The target is a bacterial mannose-1-phosphate guanylyltransferase 1.

Target sequence: MESSQNGIYLEVGKRPWGEYYVLQDEEYFKLKKIVVNPGQRLSYQYHFKRQEFWTVVKGNAVVTLEGEEHLLGYGESIFIPREAKHRIENRSSETLEFVEVQTGSYFGEDDIVRIEDDYQRD

Starting minibinder sequence: MSEEEELQKEYEEIYEELKEAVEEAKEELEEAGEEHPLYGELLDAYLLVKALRGLAKLAAKYRVVPVEVLKKMAEKGISFAERVKEKYAAQ

A model of the two together, with the target as the first chain:
């Protein structure tokens, strides 16, 4: 069974930039831990039906929010409103890990608009 | 009290703070009702502190998040809910 292979996580996935671990998946919120490999970054994107709250638990992040860069270290957080353009980036030689709290009415991939994606595969 | 017992108590205190914030946010959401102009913000605040409460329970059991980070997360989430509450109270 997939859940027994994941231990306490509901889902574990791989992406070109790193990995994600789903901790909880509820009707109106989702909790993930996101691991970003050295030198990698996620897509620059926005979404309509959810907001996100990000907190760094390891390493250092550069978060671009509506074109402005925010440096986040251990224990620091940033709020991503609905429709705000955002990207998180690991510019260091160490692993970045952060916890992502998603709240809203819908968490499907079809709500995401990707503006820039280093690993575009569509 | 052992170091592990002290650590467990810290996790549980954060959980209790979040539990209180959830109860307050839920009451305000129910009072406002779906047609209130701030309903969306009140719902966001409620869901955020509810999600953080769930995370705190997992952290207390499995140590998925260091306690000092969880504390900072809780403080930020509660502060967000308090700002929405203040905005709602000013109506």
């Amino acid at each position: 069974m997939e859940s027994s292979q994941n231990g306490i996580y509901l889902e574990v996935g791989k992406r070109p930039w790193g990995e994600y671990y789903v901790l909880q998946d509820e009707e109106y919120f989702k909790l993930k831990k996101i691991v970003v490999n050295p030198g990698q970054r996620l897509s620059y994107q926005y979404h309509f039906k959810r907001q996100e709250f990000w907190t760094v638990v390891k390493g250092n992040a550069v978060v671009t929010l509506e074109g402005e860069e925010h440096l986040l270290g251990y224990g620091e957080s940033i709020f991503i409103p609905r429709e705000a353009k955002h990207r998180i980036e690991n510019r260091s030689s160490e692993t970045l890990e952060f916890v992502e709290v998603q709240t809203g009415s819908y968490f499907g991939e079809d709500d995401i608009v990707r503006i820039e994606d280093d690993y575009q595969r569509d | 009290m052992s170091e592990e017992e002290e650590l467990q108590k810290e996790y549980e205190e954060i959980y209790e703070e979040l539990k209180e914030a959830v109860e307050e946010a839920k009451e305000e959401l129910e009072e406002a009702g779906e047609e209130h102009p701030l309903y969306g913000e009140l719902l966001d605040a409620y869901l955020l502190v509810k999600a953080l409460r769930g995370l705190a329970k997992l952290a207390a059991k499995y140590r998925v998040v260091p306690v000092e980070v969880l504390k900072k997360m809780a403080e930020k989430g509660i502060s967000f809910a308090e700002r929405v509450k203040e905005k709602y109270a000013a109506q």

All structures and changes in binding described here are computed predictions, and none has been checked by experiment.

Trial 1 introduces Leu48Tyr, Glu68Ser and Lys72Gln into the starting binder, and predicted affinity is essentially unchanged. Tyr48 and Gln72 keep their predecessors' contacts with target Phe53 and Gly75, while the shorter Ser68 still hydrogen-bonds to target Tyr74 but no longer packs against it. Binder Asp44 gains a hydrogen bond to target Gln51, and binder Lys76 leaves target Phe53, so gains and losses may cancel. The starting design remains the baseline.

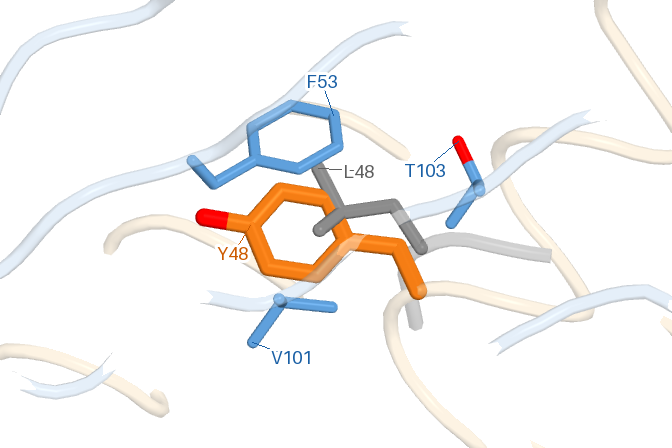
Leu48Tyr beside target Phe53, Val101 and Thr103, with the old side chain gray, the new one orange and target residues blue. The close-ups each come from a single predicted structure, whose polar contacts are dashed; the text goes by what most predictions agree on, which may be fewer bonds.

Trial 2 combines Lys50Leu, Leu58Ile and Phe80Tyr. The modelled interface improves, and all three enter the baseline. On binder helix 2, Leu50 replaces a charged side chain against target Phe29, plausibly a better match for the aromatic ring, and Ile58 retains target Leu23 and Gln24. On helix 3, Tyr80 lacks the steady contact that Phe80 made with target Phe79. No substitution can be credited individually.

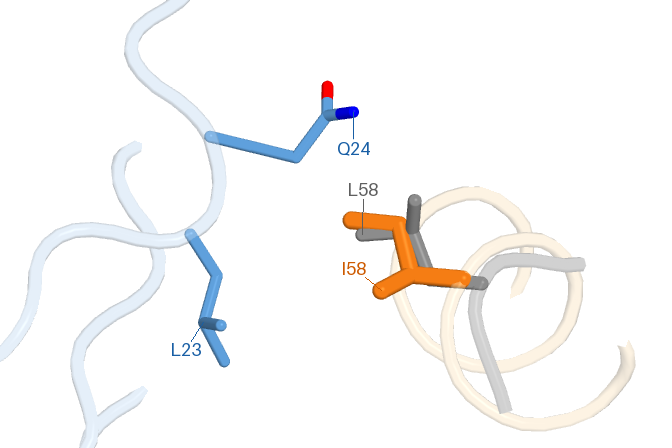
Leu58Ile beside target Leu23 and Gln24.

With Leu50Glu, Leu55Phe and Pro66Leu in trial 3, predicted affinity decreases sharply, and the binder cannot be placed reliably. Leu50 and Leu55 had rested on target Phe29 and Leu31, while loop residue Pro66 only grazed target Tyr74. Charge beside the phenyl ring or extra bulk against Leu31 could be responsible.

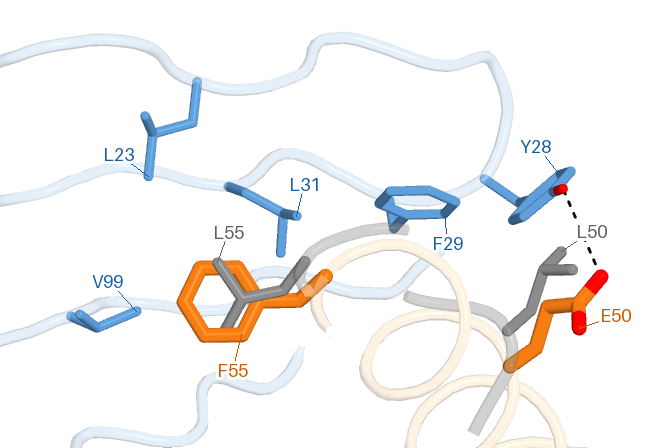
Leu55Phe and Leu50Glu with target Leu23, Tyr28, Phe29, Leu31 and Val99.

Trial 4 tests Leu47Ile, Leu52Gln and Leu55Lys. The modelled interface deteriorates severely, leaving no dependable binding geometry. In the baseline, Leu47 meets target Tyr28 and Thr103, Leu52 brushes target Val101, and Leu55 covers target Leu31. Burying an amide and a charge on this largely nonpolar surface is probably costly.

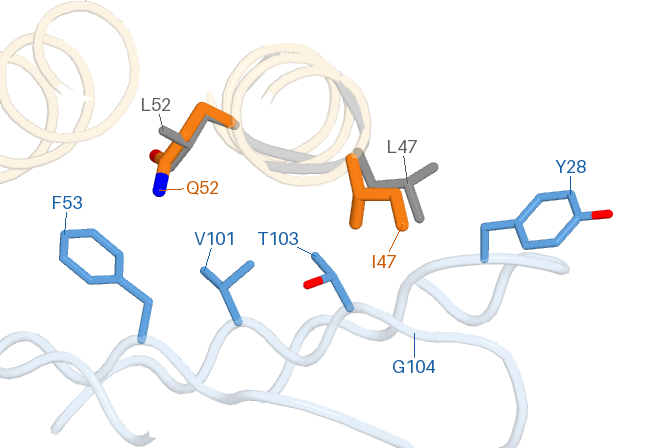
Leu47Ile and Leu52Gln, overlaid on the earlier design's pose, near target Tyr28, Phe53, Val101 and Thr103.

Leu50Phe, Ile58Trp and Val69Glu follow in trial 5, giving a large decrease in predicted affinity and an uncertain placement. The larger rings may crowd target Phe29 and the Leu23/Gln24 patch, respectively. Glu69 also brings a charge to where valine lay against target Tyr74 and Gly75.

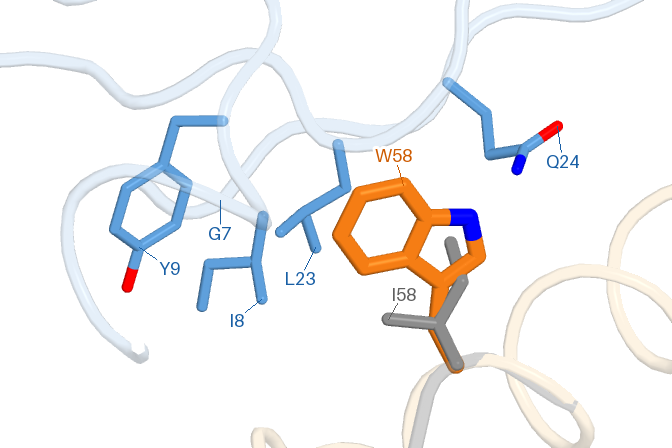
Ile58Trp, overlaid on the earlier design's pose, near target Ile8, Leu23 and Gln24.

Trial 6 makes the single substitution Gly54Ala, and predicted affinity increases greatly. Glycine made only glancing contact with target Leu31, whereas alanine packs against target Phe29, and binder Val64 now reaches target Leu23. The methyl group probably fills a small gap, and alanine's higher helix propensity may also steady helix 2. This design becomes the baseline.

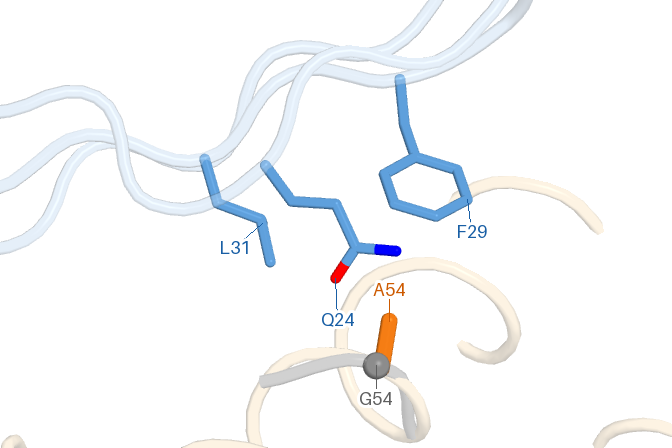
Gly54Ala with target Gln24, Phe29 and Leu31.

In trial 7, Leu38Met, Ile58Leu and Val84Ile improve the modelled interface and are carried forward. Binder positions 38 and 84 have no stable target contact before or after, and the restored Leu58 keeps target Leu23 but gives up Gln24. These contacts do not explain the gain.

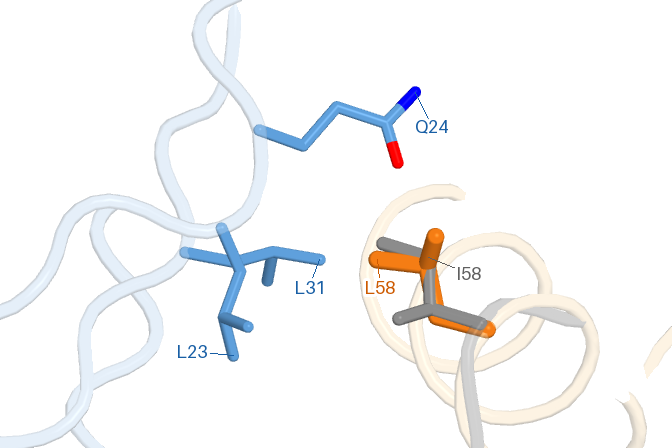
Ile58Leu with target Leu23, Gln24 and Leu31.

Trial 8 applies Ala51Ser, Met73Gln and Tyr80Phe. Predicted affinity decreases steeply, and no trustworthy complex emerges. In the current baseline, Ala51 touches target Phe29, Met73 spans target Phe53, Thr55 and Val99, and Tyr80 rests on target Phe79. Making the first two positions polar may weaken the packing of both helices.

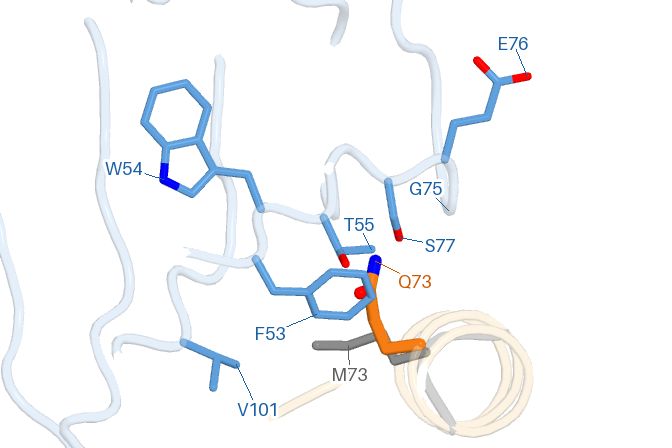
Met73Gln, overlaid on the earlier design's pose, near target Phe53, Thr55 and Val101.

Met73Leu alone, in trial 9, causes the modelled interface to deteriorate markedly. Leucine holds target Phe53 and Thr55 but misses Val99. Binder Leu48 also loses its baseline contacts with target Phe53 and Phe79, and binder Leu52 loses Phe53. Hydrophobicity seems insufficient here without methionine's reach and flexibility.

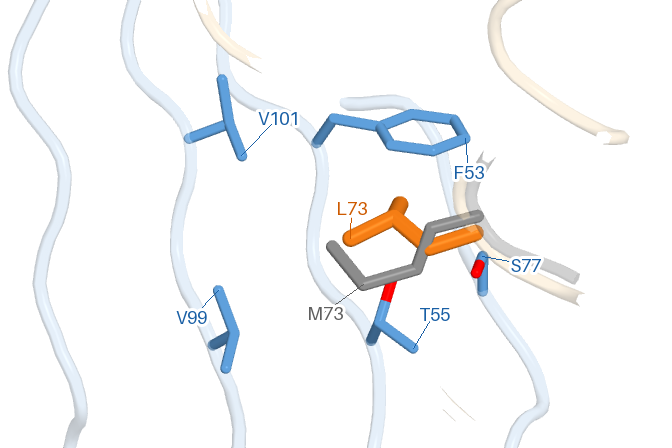
Met73Leu with target Phe53, Thr55, Val99 and Val101.

Trial 10 shortens a helix 2 side chain through Leu52Val, and predicted affinity decreases substantially. Both residues pack against target Phe53, so the contacts offer no clear cause. The smaller, β-branched valine may fill the space less well or destabilize the helix.

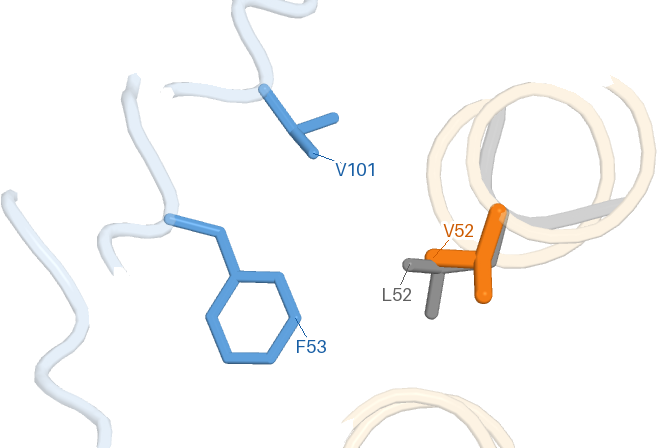
Leu52Val with target Phe53 and Val101.

For Lys76Trp in trial 11, the modelled interface deteriorates considerably. Tryptophan keeps lysine's contact with target Phe53 and adds Phe79, but binder Leu48 loses Phe79 and binder Leu52 loses Phe53. The indole appears to disturb existing packing that is worth more than its new contact.

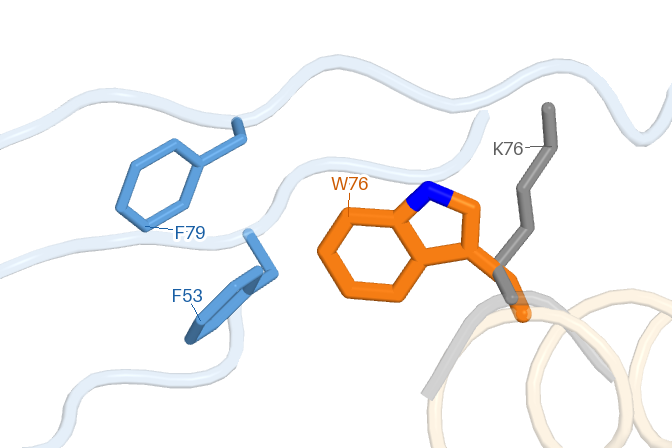
Lys76Trp with target Phe53 and Phe79.

Trial 12 brings together Asp44Thr, Leu52Ile and Glu68Gln, with a large decrease in predicted affinity. Thr44 forfeits the salt bridge to target Arg82 and hardly reaches target Gln51, while Gln68 loses the hydrogen bond and most of the packing with target Tyr74. Ile52 still meets target Phe53, but binder Leu48 leaves target Phe79. The lost polar interactions are plausible contributors.

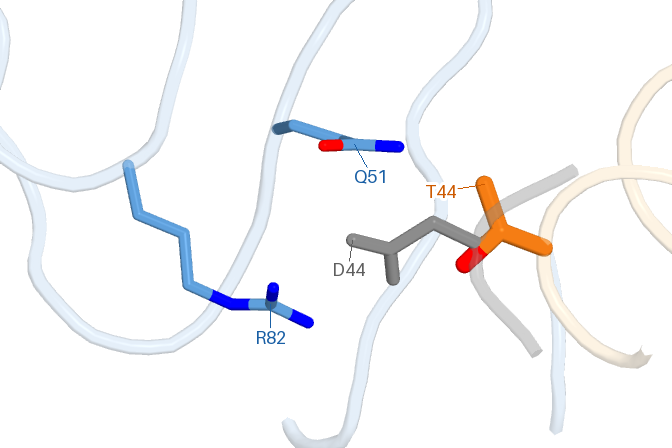
Asp44Thr with target Gln51 and Arg82.

Trial 13 comprises Leu52Met, Ala54Leu and Tyr62Asp, and the modelled interface deteriorates strongly. Met52 and Asp62 keep target Phe53 and Ile8, respectively, and Leu54 adds target Gln24 to its Phe29 contact. However, binder Leu48, Leu58 and Met73 separate from target Phe79, Leu23 and Val99, respectively. Leucine may overfill the space that alanine fits, although this is not tested alone.

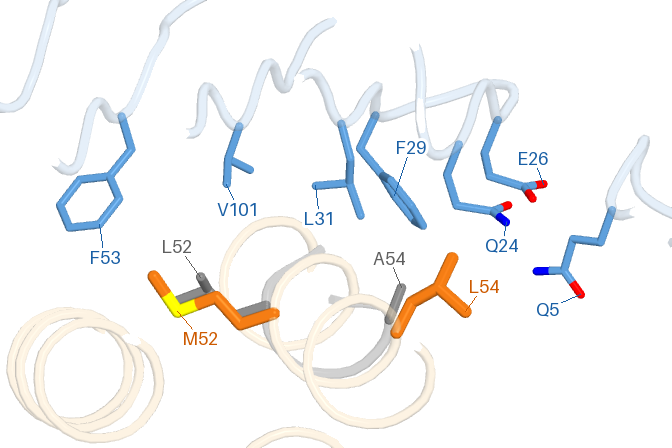
Ala54Leu and Leu52Met with target Gln24, Phe29, Leu31, Phe53 and Val101.

Predicted affinity decreases sharply with Val69Ala in trial 14. Alanine stays against target Tyr74, with which it forms a hydrogen bond involving the backbone, but loses target Gly75. The new bond apparently cannot replace the nonpolar packing of valine's two methyl groups.

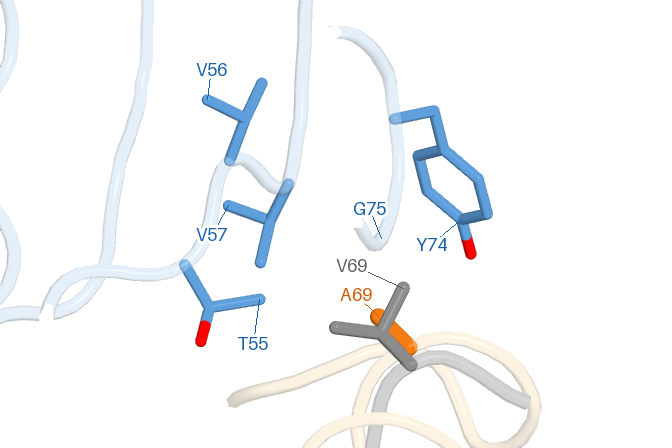
Val69Ala with target Thr55, Val57, Tyr74 and Gly75.

In trial 15, Leu47Ile, Leu52Phe and Leu55Ile make the modelled interface deteriorate so far that the binder's position is unresolved. All three remain hydrophobic, which suggests that shape matters where the leucines met target Tyr28 and Thr103, Phe53, and Leu31, respectively.

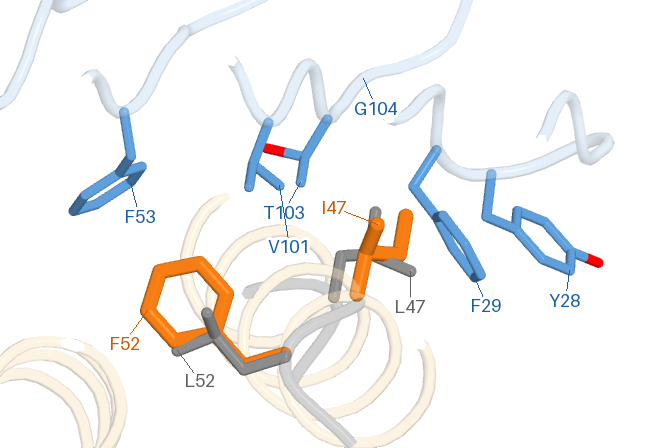
Leu47Ile and Leu52Phe with target Tyr28, Phe29, Phe53, Val101 and Thr103.

Trial 16 examines Leu58Tyr, and predicted affinity decreases markedly. Tyrosine keeps target Leu23, adds packing with target Ile8 and Gln24, and hydrogen-bonds to the Ile8 backbone, while binder Val64 loses Leu23. As may also hold for tryptophan here, the ring could be too bulky for the neighbouring residues to sit well.

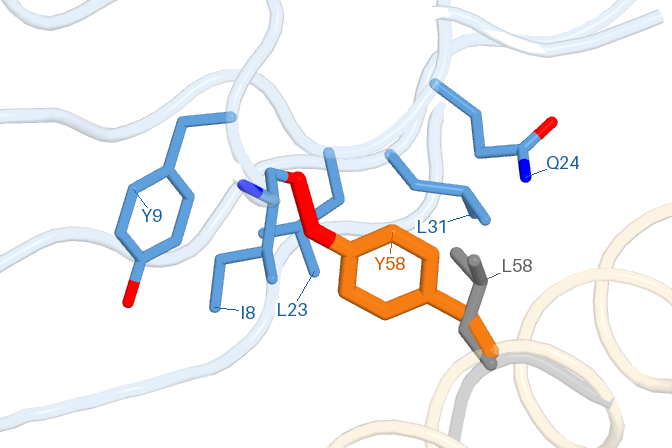
Leu58Tyr with target Ile8, Tyr9, Leu23, Gln24 and Leu31.

Leu47Gln, Leu55Gln and Lys76Phe make up trial 17. The modelled interface deteriorates severely, with no credible docked arrangement. Amides replace the leucines that covered target Tyr28, Thr103 and Leu31, probably at a desolvation cost, and Phe76 may crowd target Phe53 as tryptophan seemed to.

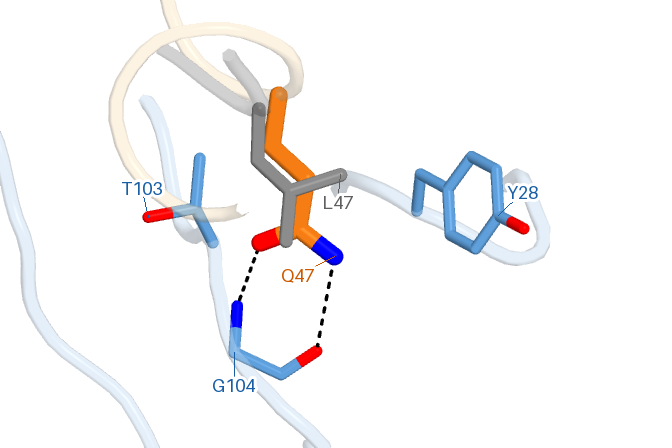
Leu47Gln with target Tyr28, Thr103 and Gly104.

Trial 18 tests Asp44Asn, which greatly decreases predicted affinity. Asparagine hydrogen-bonds to target Gln51, where aspartate packed, but cannot form the salt bridge with target Arg82. Because the two side chains are nearly the same size, the negative charge is probably what matters.

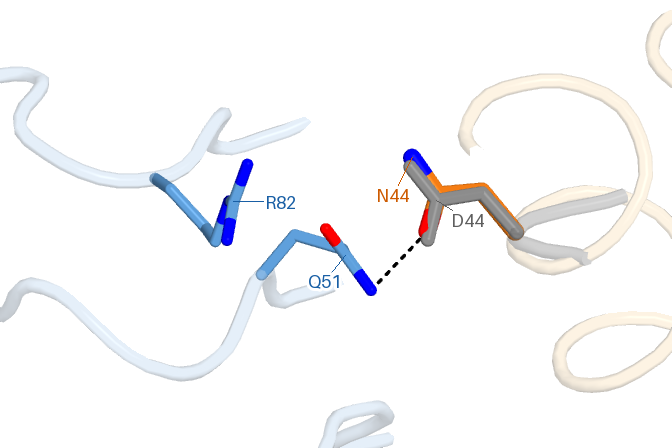
Asp44Asn with target Gln51 and Arg82.

The best design overall is the baseline from trial 7. It carries Leu38Met, Lys50Leu, Gly54Ala, Phe80Tyr and Val84Ile, with position 58 back at leucine. Its interface is modelled with confidence, and its predicted affinity is far higher than that of the starting design.

Final sequence: MSEEEELQKEYEEIYEELKEAVEEAKEELEEAGEEHPMYGELLDAYLLVLALRALAKLAAKYRVVPVEVLKKMAEKGISYAERIKEKYAAQ

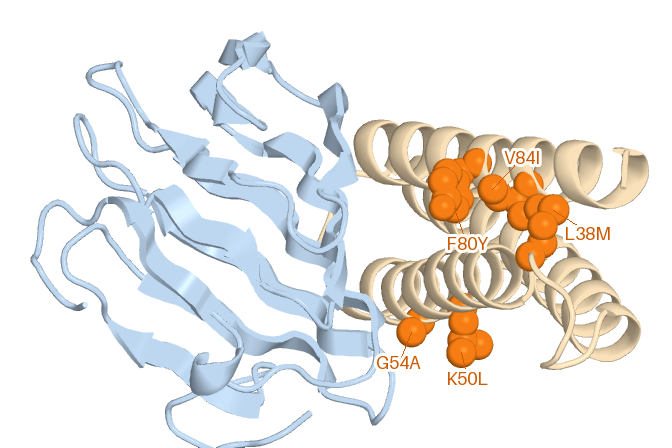
The final complex, with the target pale blue, the binder pale orange and side chains that differ from the start as orange spheres.

For this target, the predictions favor closely fitted nonpolar side chains on binder helices 2 and 3. Target Phe29 is best served by Ala54, the one isolated improvement, alongside Ala51 and Leu50. Around target Phe53, the models favor Leu52, a long, flexible Met73 that also reaches target Val99, and Lys76 over an aromatic residue. Binder Val69 suits target Tyr74 and Gly75, and an aliphatic residue at 58 suits target Leu23. Leucines at 47 and 55, against target Tyr28/Thr103 and Leu31, also appear worth keeping, although they were changed only in combinations.

The clearest polar preference in the predictions is a negative charge at binder position 44, opposite target Arg82. The models disfavor polar groups on the nonpolar face, shorter side chains at 52, 69 and 73, and large rings at 58 and 76, where additional contacts come at the expense of existing packing.